Side-chain swaps in a minibinder against ribosome-binding factor A

The target, ribosome-binding factor A from an unclassified Candidatus Aminicenantes: MVKASEFFMKKQNETLRQKRVASLIKEEISQIILHSVEREASGLVSVTHVYVSKDLKIADIHLSFYQPQLDTHAFIHQLNRQAFHFRRLLGSRIRLKYIPALTFYLDSAPEEEEKLNRLLEKIKK

The starting binder, 63 residues long: QTQEERDRQTASFLRIELNILKMLLEDVRAGPDAQDPEAVAEAERAVEDAQRKLDEFERRRAQ

A model of the two together, with the target as the first chain:
Amino acid sequence: MVKASEFFMKKQNETLRQKRVASLIKEEISQIILHSVEREASGLVSVTHVYVSKDLKIADIHLSFYQPQLDTHAFIHQLNRQAFHFRRLLGSRIRLKYIPALTFYLDSAPEEEEKLNRLLEKIKK
Amino acid sequence: QTQEERDRQTASFLRIELNILKMLLEDVRAGPDAQDPEAVAEAERAVEDAQRKLDEFERRRAQ
Repeated sequence: MVKASEFFMKKQNETLRQKRVASLIKEEISQIILHSVEREASGLVSVTHVYVSKDLKIADIHLSFYQPQLDTHAFIHQLNRQAFHFRRLLGSRIRLKYIPALTFYLDSAPEEEEKLNRLLEKIKK
Repeated sequence: QTQEERDRQTASFLRIELNILKMLLEDVRAGPDAQDPEAVAEAERAVEDAQRKLDEFERRRAQ
């Protein structure tokens, strides 16, 4: 319920190094997902936010889905089981001293917005 | 949901793993590790194992 406000506060306190690493990860993970994930099953998958911890050891990657044909919670769970593979691929592609460990999260803000719009349409009458 | 829907999800996850490992193999071959036969062989085995796993799952599913 307060996840969005908690995330916003984390982003306001980020150092320049955290922001730079987060941007690199966002760009590379977006490309890896684009080339590894079938749109027919997942729909359109977008990396909406990346937060990198202050010690640069952890990266939280938030994903949203447009018109998925699969269970998005199960998908996120499976990506986390494969996080080691994503991290290795990042390590081959970006030049950092230390590649953060990755954790994927569902960003439901677009879905919540769409759900609200549908509810508002129903109560217009 | 249904067993068929769960099976489609499983196949998708196996395909993602395979695709990522293929990307890793490409990076190994294009980078400094290309001259390390152990690194190349390990990456190749990972792709072969992931492909076998997907093929085996798809074969069972088709029965």

The site is mostly helical. On the target, hydrophobic Val37, Phe75, Phe86 and Leu89 lie among polar residues such as Ser36, Gln78, Gln82 and His85, with charged Glu38, Arg88 and Arg93 nearby. The binder lays its first helix across this surface, from Gln9 to Asp27. All structures are computed, and effects on binding are judged by a model's score for the interface, with nothing measured.

Step 1 is L24I/A46E, and predicted binding is improved over the start. On the binder's first helix, Ile24 keeps the leucine's packing against target Arg88 and Leu89 and adds His85. On the second helix, where alanine had no stable contact, Glu46 forms a salt bridge with target Arg88. Either could account for the gain, and the pair becomes the running best.

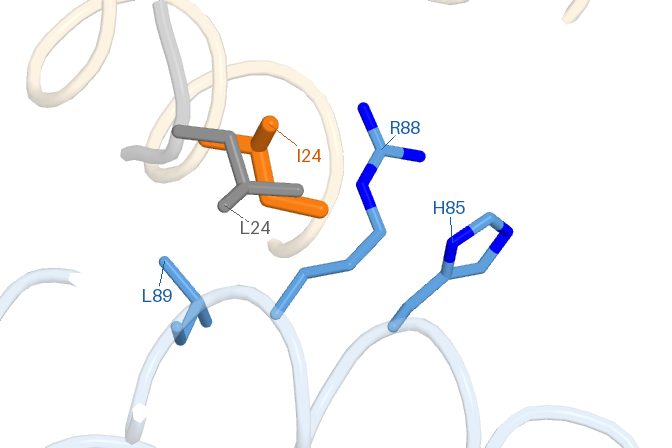
L24I beside target His85, Arg88 and Leu89, with the old side chain gray, the new one orange and target residues blue. Only one of the repeated predictions is pictured each time, with dashes for its possible hydrogen bonds; the discussion ignores those that don't recur across predictions.

Step 2, F13N/R15V, is far inferior by the score. Binder Phe13 covered target Ala74, Phe75 and Gln78, whereas the small, polar asparagine only grazes Phe75. Valine gives up Arg15's salt bridge to target Glu38, and binder Gln9 loses its hydrogen bond to the target's Asp71 backbone. These losses probably add up, and both swaps are dropped.

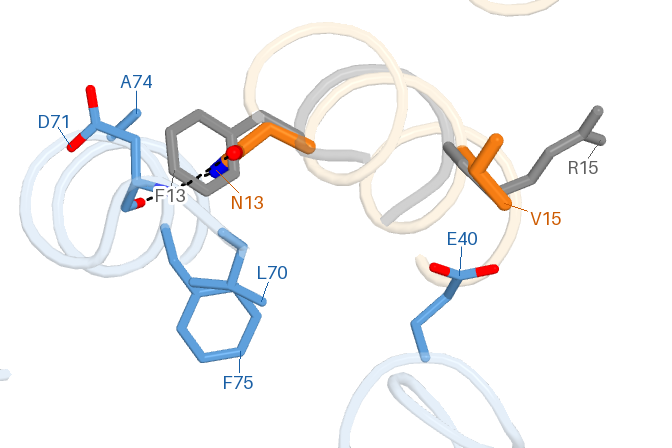
F13N/R15V near target Leu70, Asp71, Ala74 and Phe75, with the old binder overlaid on the new pose.

With S12A/A39V in step 3, predicted binding is essentially unchanged. Binder Ser12 only brushed target Ala41 and Leu70, and alanine brushes just Ala41. Position 39, on the binder's second helix, makes no lasting contact as either residue. Little is gained or lost, and the running best stays.

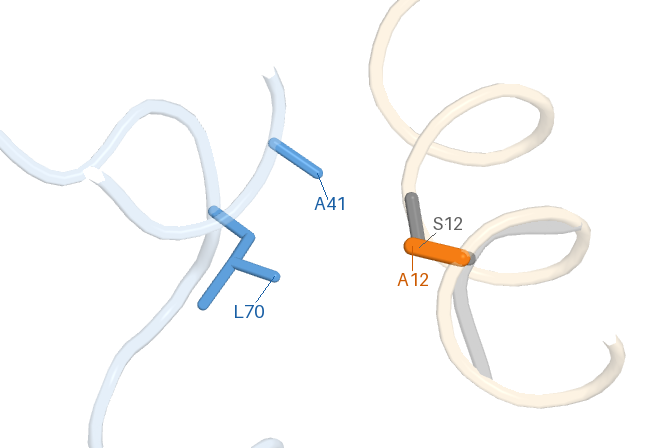
S12A with target Ala41 and Leu70.

Step 4, S12A/N19P, is expected to reduce affinity sharply and is discarded. The model cannot place this binder reliably, so there are no new contacts to read. Since S12A was tolerated in step 3, proline is the likely cause. It lacks the side-chain amide with which binder Asn19 hydrogen-bonds to the target's Ser36 backbone, and it tends to break helices.

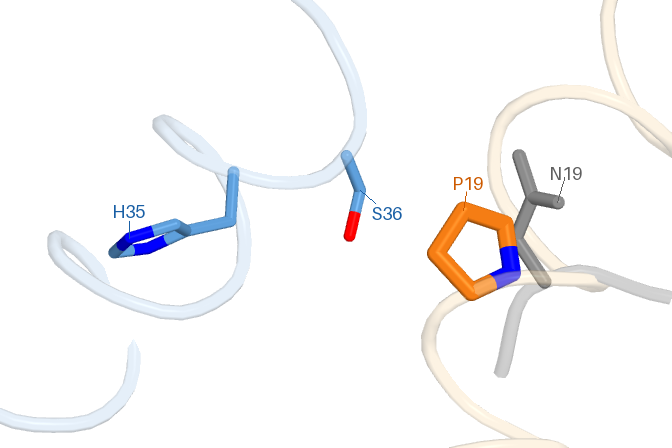
N19P with target His35 and Ser36.

Step 5 brings Q1M/L21M, which is superior by the score and becomes the running best. At the binder's N-terminus, Met1 makes a glancing contact with target Asp71, where glutamine had no steady partner. Met21 rests on target His85 as leucine did, while binder Ile20 trades His85 for Gln82. These small changes do not clearly explain the gain.

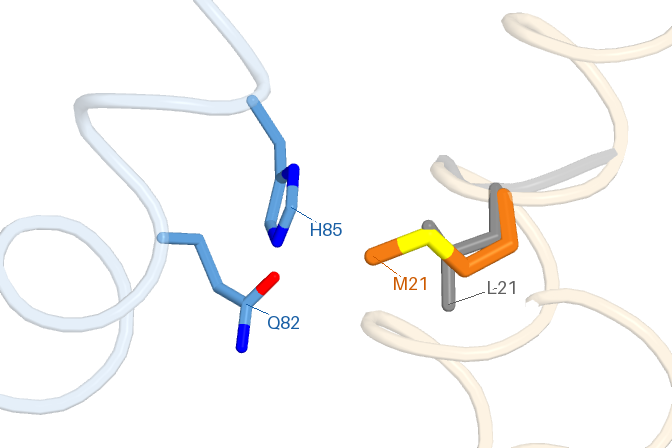
L21M with target Gln82 and His85.

In step 6, I16V/N19D, predicted binding is greatly reduced. Binder Val16 still meets target Val37 and Phe75, though it is a carbon smaller than isoleucine. Asp19 stays against target Ser36 but loses the backbone hydrogen bond. A carboxylate cannot donate a hydrogen bond as asparagine's amide can, which may matter here, although the valine could share the cost. Neither is kept.

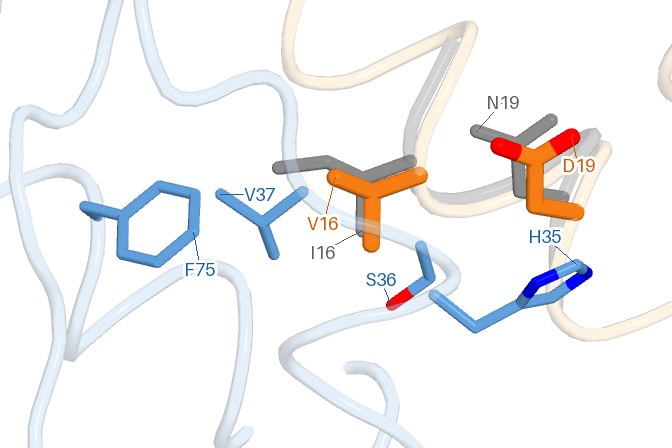
I16V/N19D with target His35, Ser36, Val37 and Phe75.

Step 7, E17L/I24V, scores as far inferior and is set aside. Binder Glu17 had packed against target Gln82, and Ile24 against His85, Arg88 and Leu89. One swap removes a charge and the other shortens a side chain, but the variant has no dependable pose, so contacts cannot say which matters.

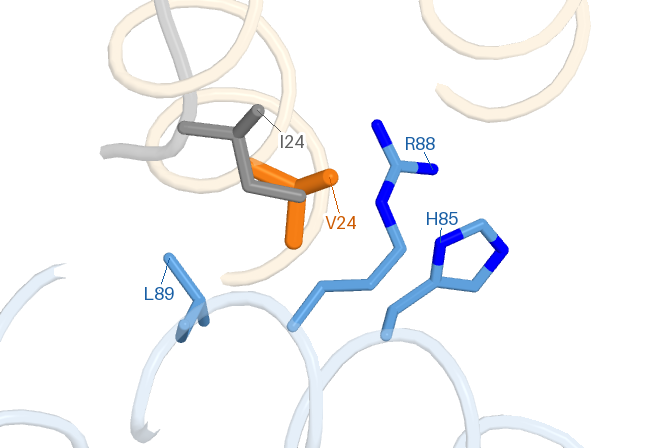
I24V with target His85, Arg88 and Leu89.

Step 8 tries N19E/I20V, and the expected affinity is much lower. Binder Glu19, longer than asparagine and negatively charged, only skims target His35 and Ser36 and loses the backbone hydrogen bond. Val20 keeps target Phe86 but exchanges Gln82 for Ile32 and His85. The whole binder shifts, its Gln9 releasing target Leu70 and Asp71, which suggests a poorer overall fit. The running best stands.

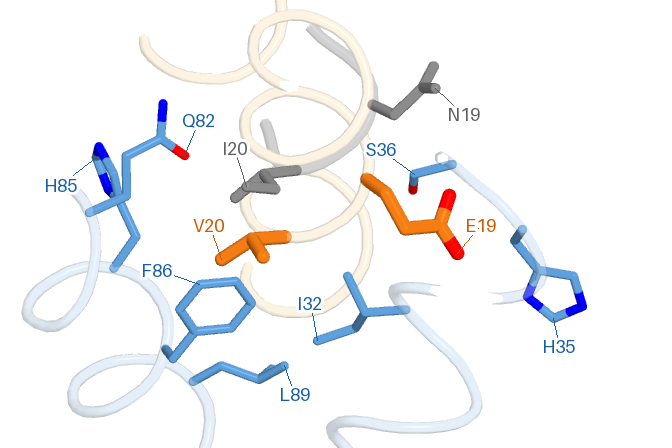
N19E/I20V with target Ile32, His35, Ser36, Gln82, His85 and Phe86.

For step 9, E17N/N19S, predicted binding is again strongly reduced. Binder Asn17 has only faint contact with target Gln82, where glutamate packed. Ser19 touches target Ser36 without bonding to its backbone, perhaps because the hydroxyl is too short to reach. Binder Arg8 gains a hydrogen bond to the target's Gln69 backbone, apparently not enough to compensate, and the pair is dropped.

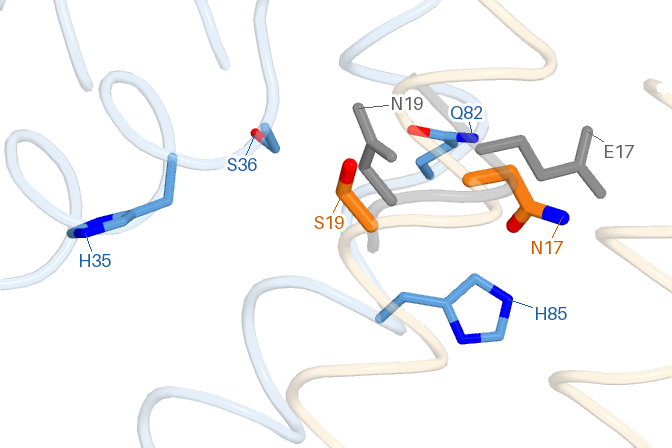
E17N/N19S with target His35, Ser36, Gln82 and His85.

Step 10, I20N/I24Y, leaves the score about level. Binder Asn20 keeps target Phe86 and trades Gln82 for Leu89, while Tyr24 keeps target Arg88 and Leu89 but lets go of His85. Binder Phe13 leaves target Ala74 and gains a backbone hydrogen bond with Gln82. The rearranged contacts may offset the cost of a polar residue on a hydrophobic surface. Neither swap is carried forward.

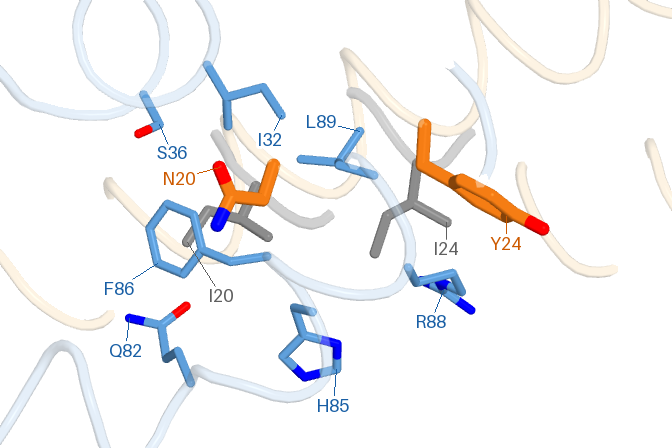
I20N/I24Y with target Gln82, His85, Phe86, Arg88 and Leu89.

F13Y/I24N follows in step 11, with no appreciable change in predicted binding. Binder Tyr13 moves off target Ala74 and Phe75 to lie on Gln78, Arg81 and Gln82, with a backbone hydrogen bond to the last. Asn24 makes only light contact with target Arg88 and Leu89, while binder Ile16 picks up Gln82 and Phe86. An aromatic ring at 13 seems able to find alternative partners. The running best is retained.

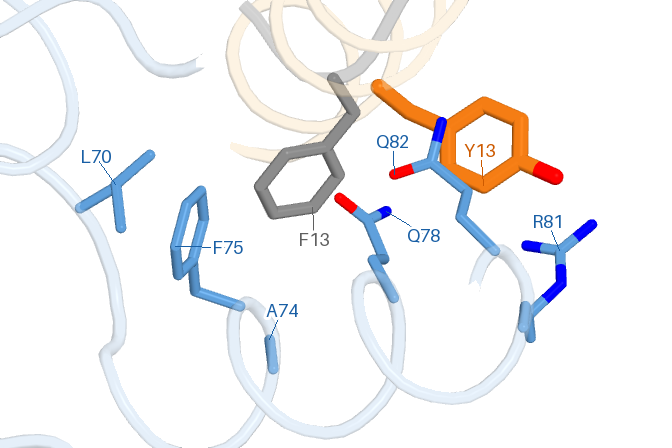
F13Y with target Ala74, Phe75, Gln78, Arg81 and Gln82.

Step 12, I16M/I20L, is expected to enhance affinity. Binder Met16 holds the isoleucine's contacts with target Val37 and Phe75 and extends to Ser36, Gln78 and Leu79. Leu20 keeps target Gln82 and Phe86 and adds Ser36. Methionine's flexible reach and leucine's more distant branch point plausibly fill the middle of the site better, though their shares cannot be separated. This pair joins the running best.

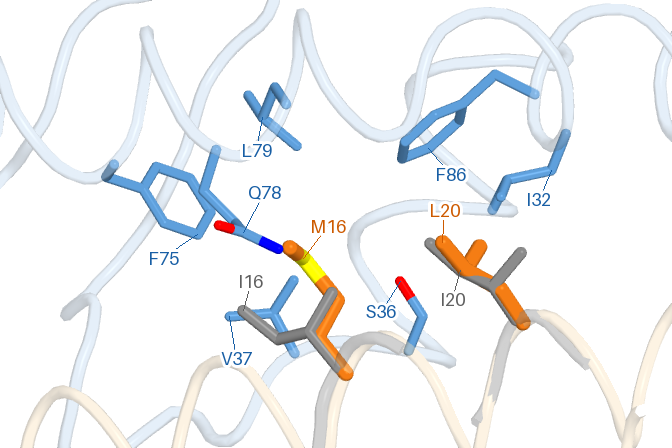
I16M/I20L with target Ser36, Val37, Phe75, Gln78, Leu79 and Phe86.

Step 13 makes M23W/E46D, and predicted binding is reduced. Binder Trp23 keeps methionine's contacts with target His35 and Leu89, losing Ser36 but reaching Ile32 and Arg93. Asp46 has glutamate's charge on a shorter side chain, and the salt bridge to target Arg88 disappears. The lost bridge is a plausible cause, as is the bulky ring, and both swaps are left behind.

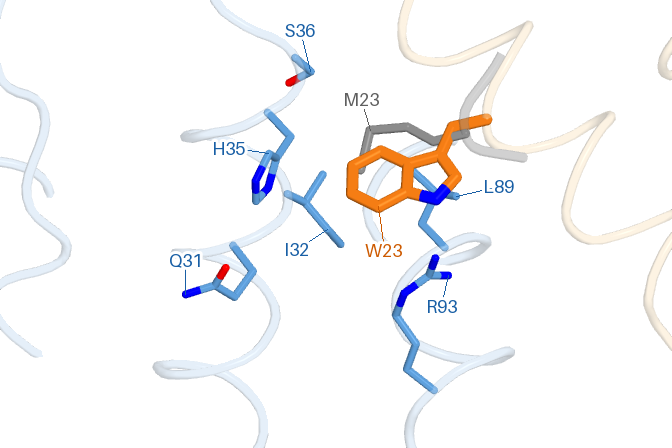
M23W with target Ile32, His35, Ser36, Leu89 and Arg93.

In step 14, F13M/D27Y is markedly inferior by the score. Binder Met13 retains only target Gln78, leaving Ala74 and Phe75. Tyr27 packs on target Leu89, Ser92 and Arg93 and hydrogen-bonds to Arg93, but forfeits aspartate's salt bridge to that arginine and its hydrogen bond to Ser92. The added packing seems a poor exchange for a ring and a charge pair, and the variant is dropped.

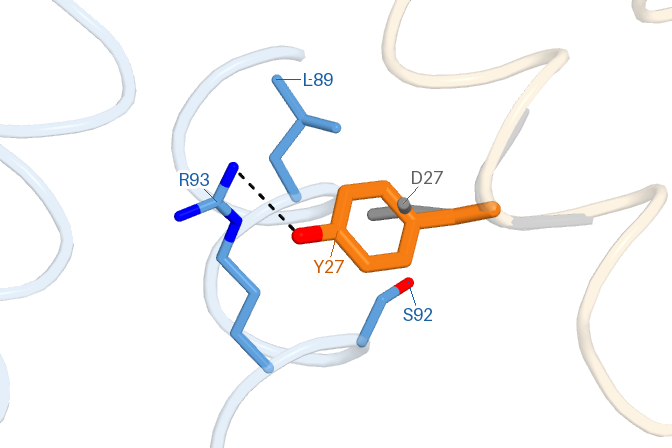
D27Y with target Leu89, Ser92 and Arg93.

Step 15, S12Y/F13Q, is expected to reduce affinity. Binder Tyr12 packs against target Ala41 and Leu70, where serine made only marginal contact. Gln13, like methionine before it, keeps just target Gln78. A ring at 12 apparently does not make up for the one removed from 13, so the running best holds.

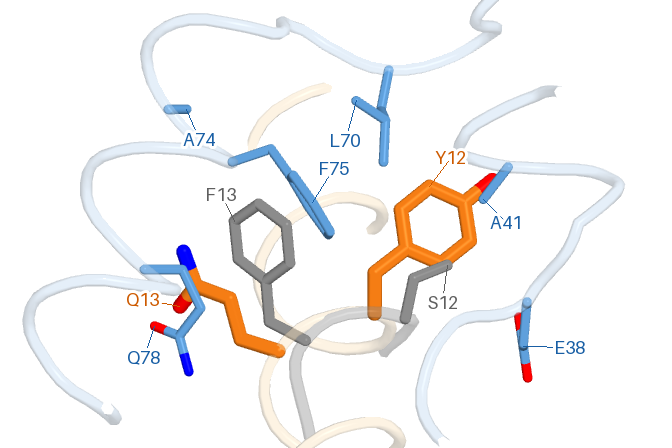
S12Y/F13Q with target Ala41, Leu70, Ala74, Phe75 and Gln78.

With M23L/I24G in step 16, predicted binding is about the same, and the pair is not adopted. Binder Leu23 keeps target His35 and Leu89 but loses Ser36. Gly24, with no side chain, gives up target His85 and Arg88 and hardly meets Leu89. The contacts do not explain why this costs so little, but with steps 10 and 11 it suggests that position 24 is permissive.

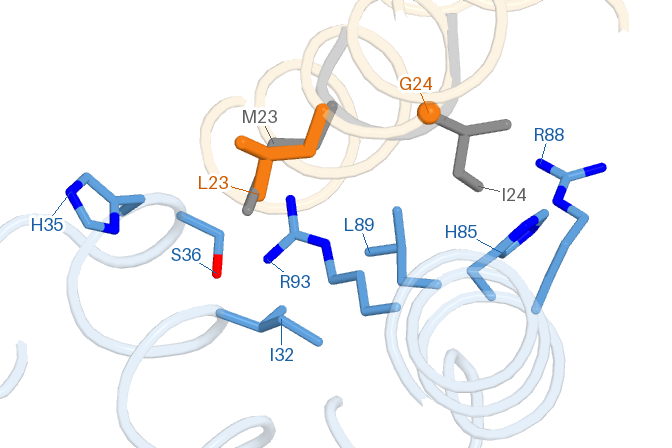
M23L/I24G with target His35, Ser36, His85, Arg88 and Leu89.

The best design overall comes from step 12 and carries Q1M/I16M/I20L/L21M/L24I/A46E. Its predicted binding is greatly improved over the start, and its interface is modelled with confidence.

Its sequence: MTQEERDRQTASFLRMELNLMKMILEDVRAGPDAQDPEAVAEAEREVEDAQRKLDEFERRRAQ

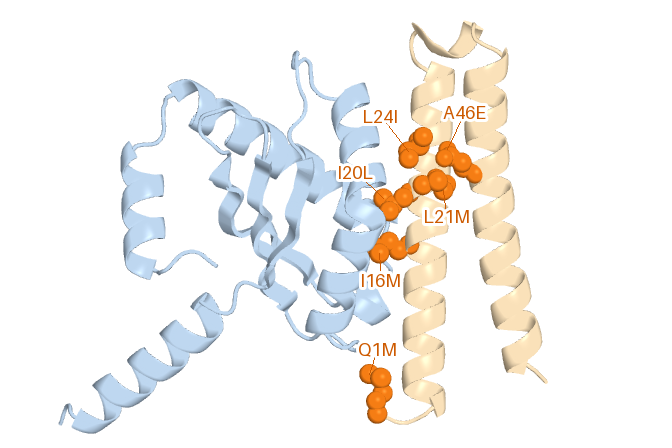
The final complex, with the target pale blue, the binder pale orange and side chains that differ from the start as orange spheres.

For this target, the predictions favor a binder helix with an aromatic ring at 13, as phenylalanine on target Ala74, Phe75 and Gln78 or as tyrosine. They favor methionine at 16 together with leucine at 20, spanning target Val37, Phe75, Leu79 and Phe86. Between these belongs Asn19, bonded to the target's Ser36 backbone, since every variant replacing it has much weaker predicted binding. Methionine suits 21, against target His85, and methionine or leucine suits 23, against His35 and Leu89. Positions 24 and 39 appear more forgiving.

Around that core, the favored design keeps binder Gln9 on the target's Asp71 backbone, Arg15 by target Glu38 and Glu17 by target Gln82. Acidic side chains meet the target's arginines, Asp27 pairing with Arg93 and the longer Glu46 with Arg88. The predictions argue against proline in the binding helix, replacing Asn19, a non-aromatic residue at 13, and giving up these salt bridges. Because every swap came with a partner, the preferences at single positions remain inferences.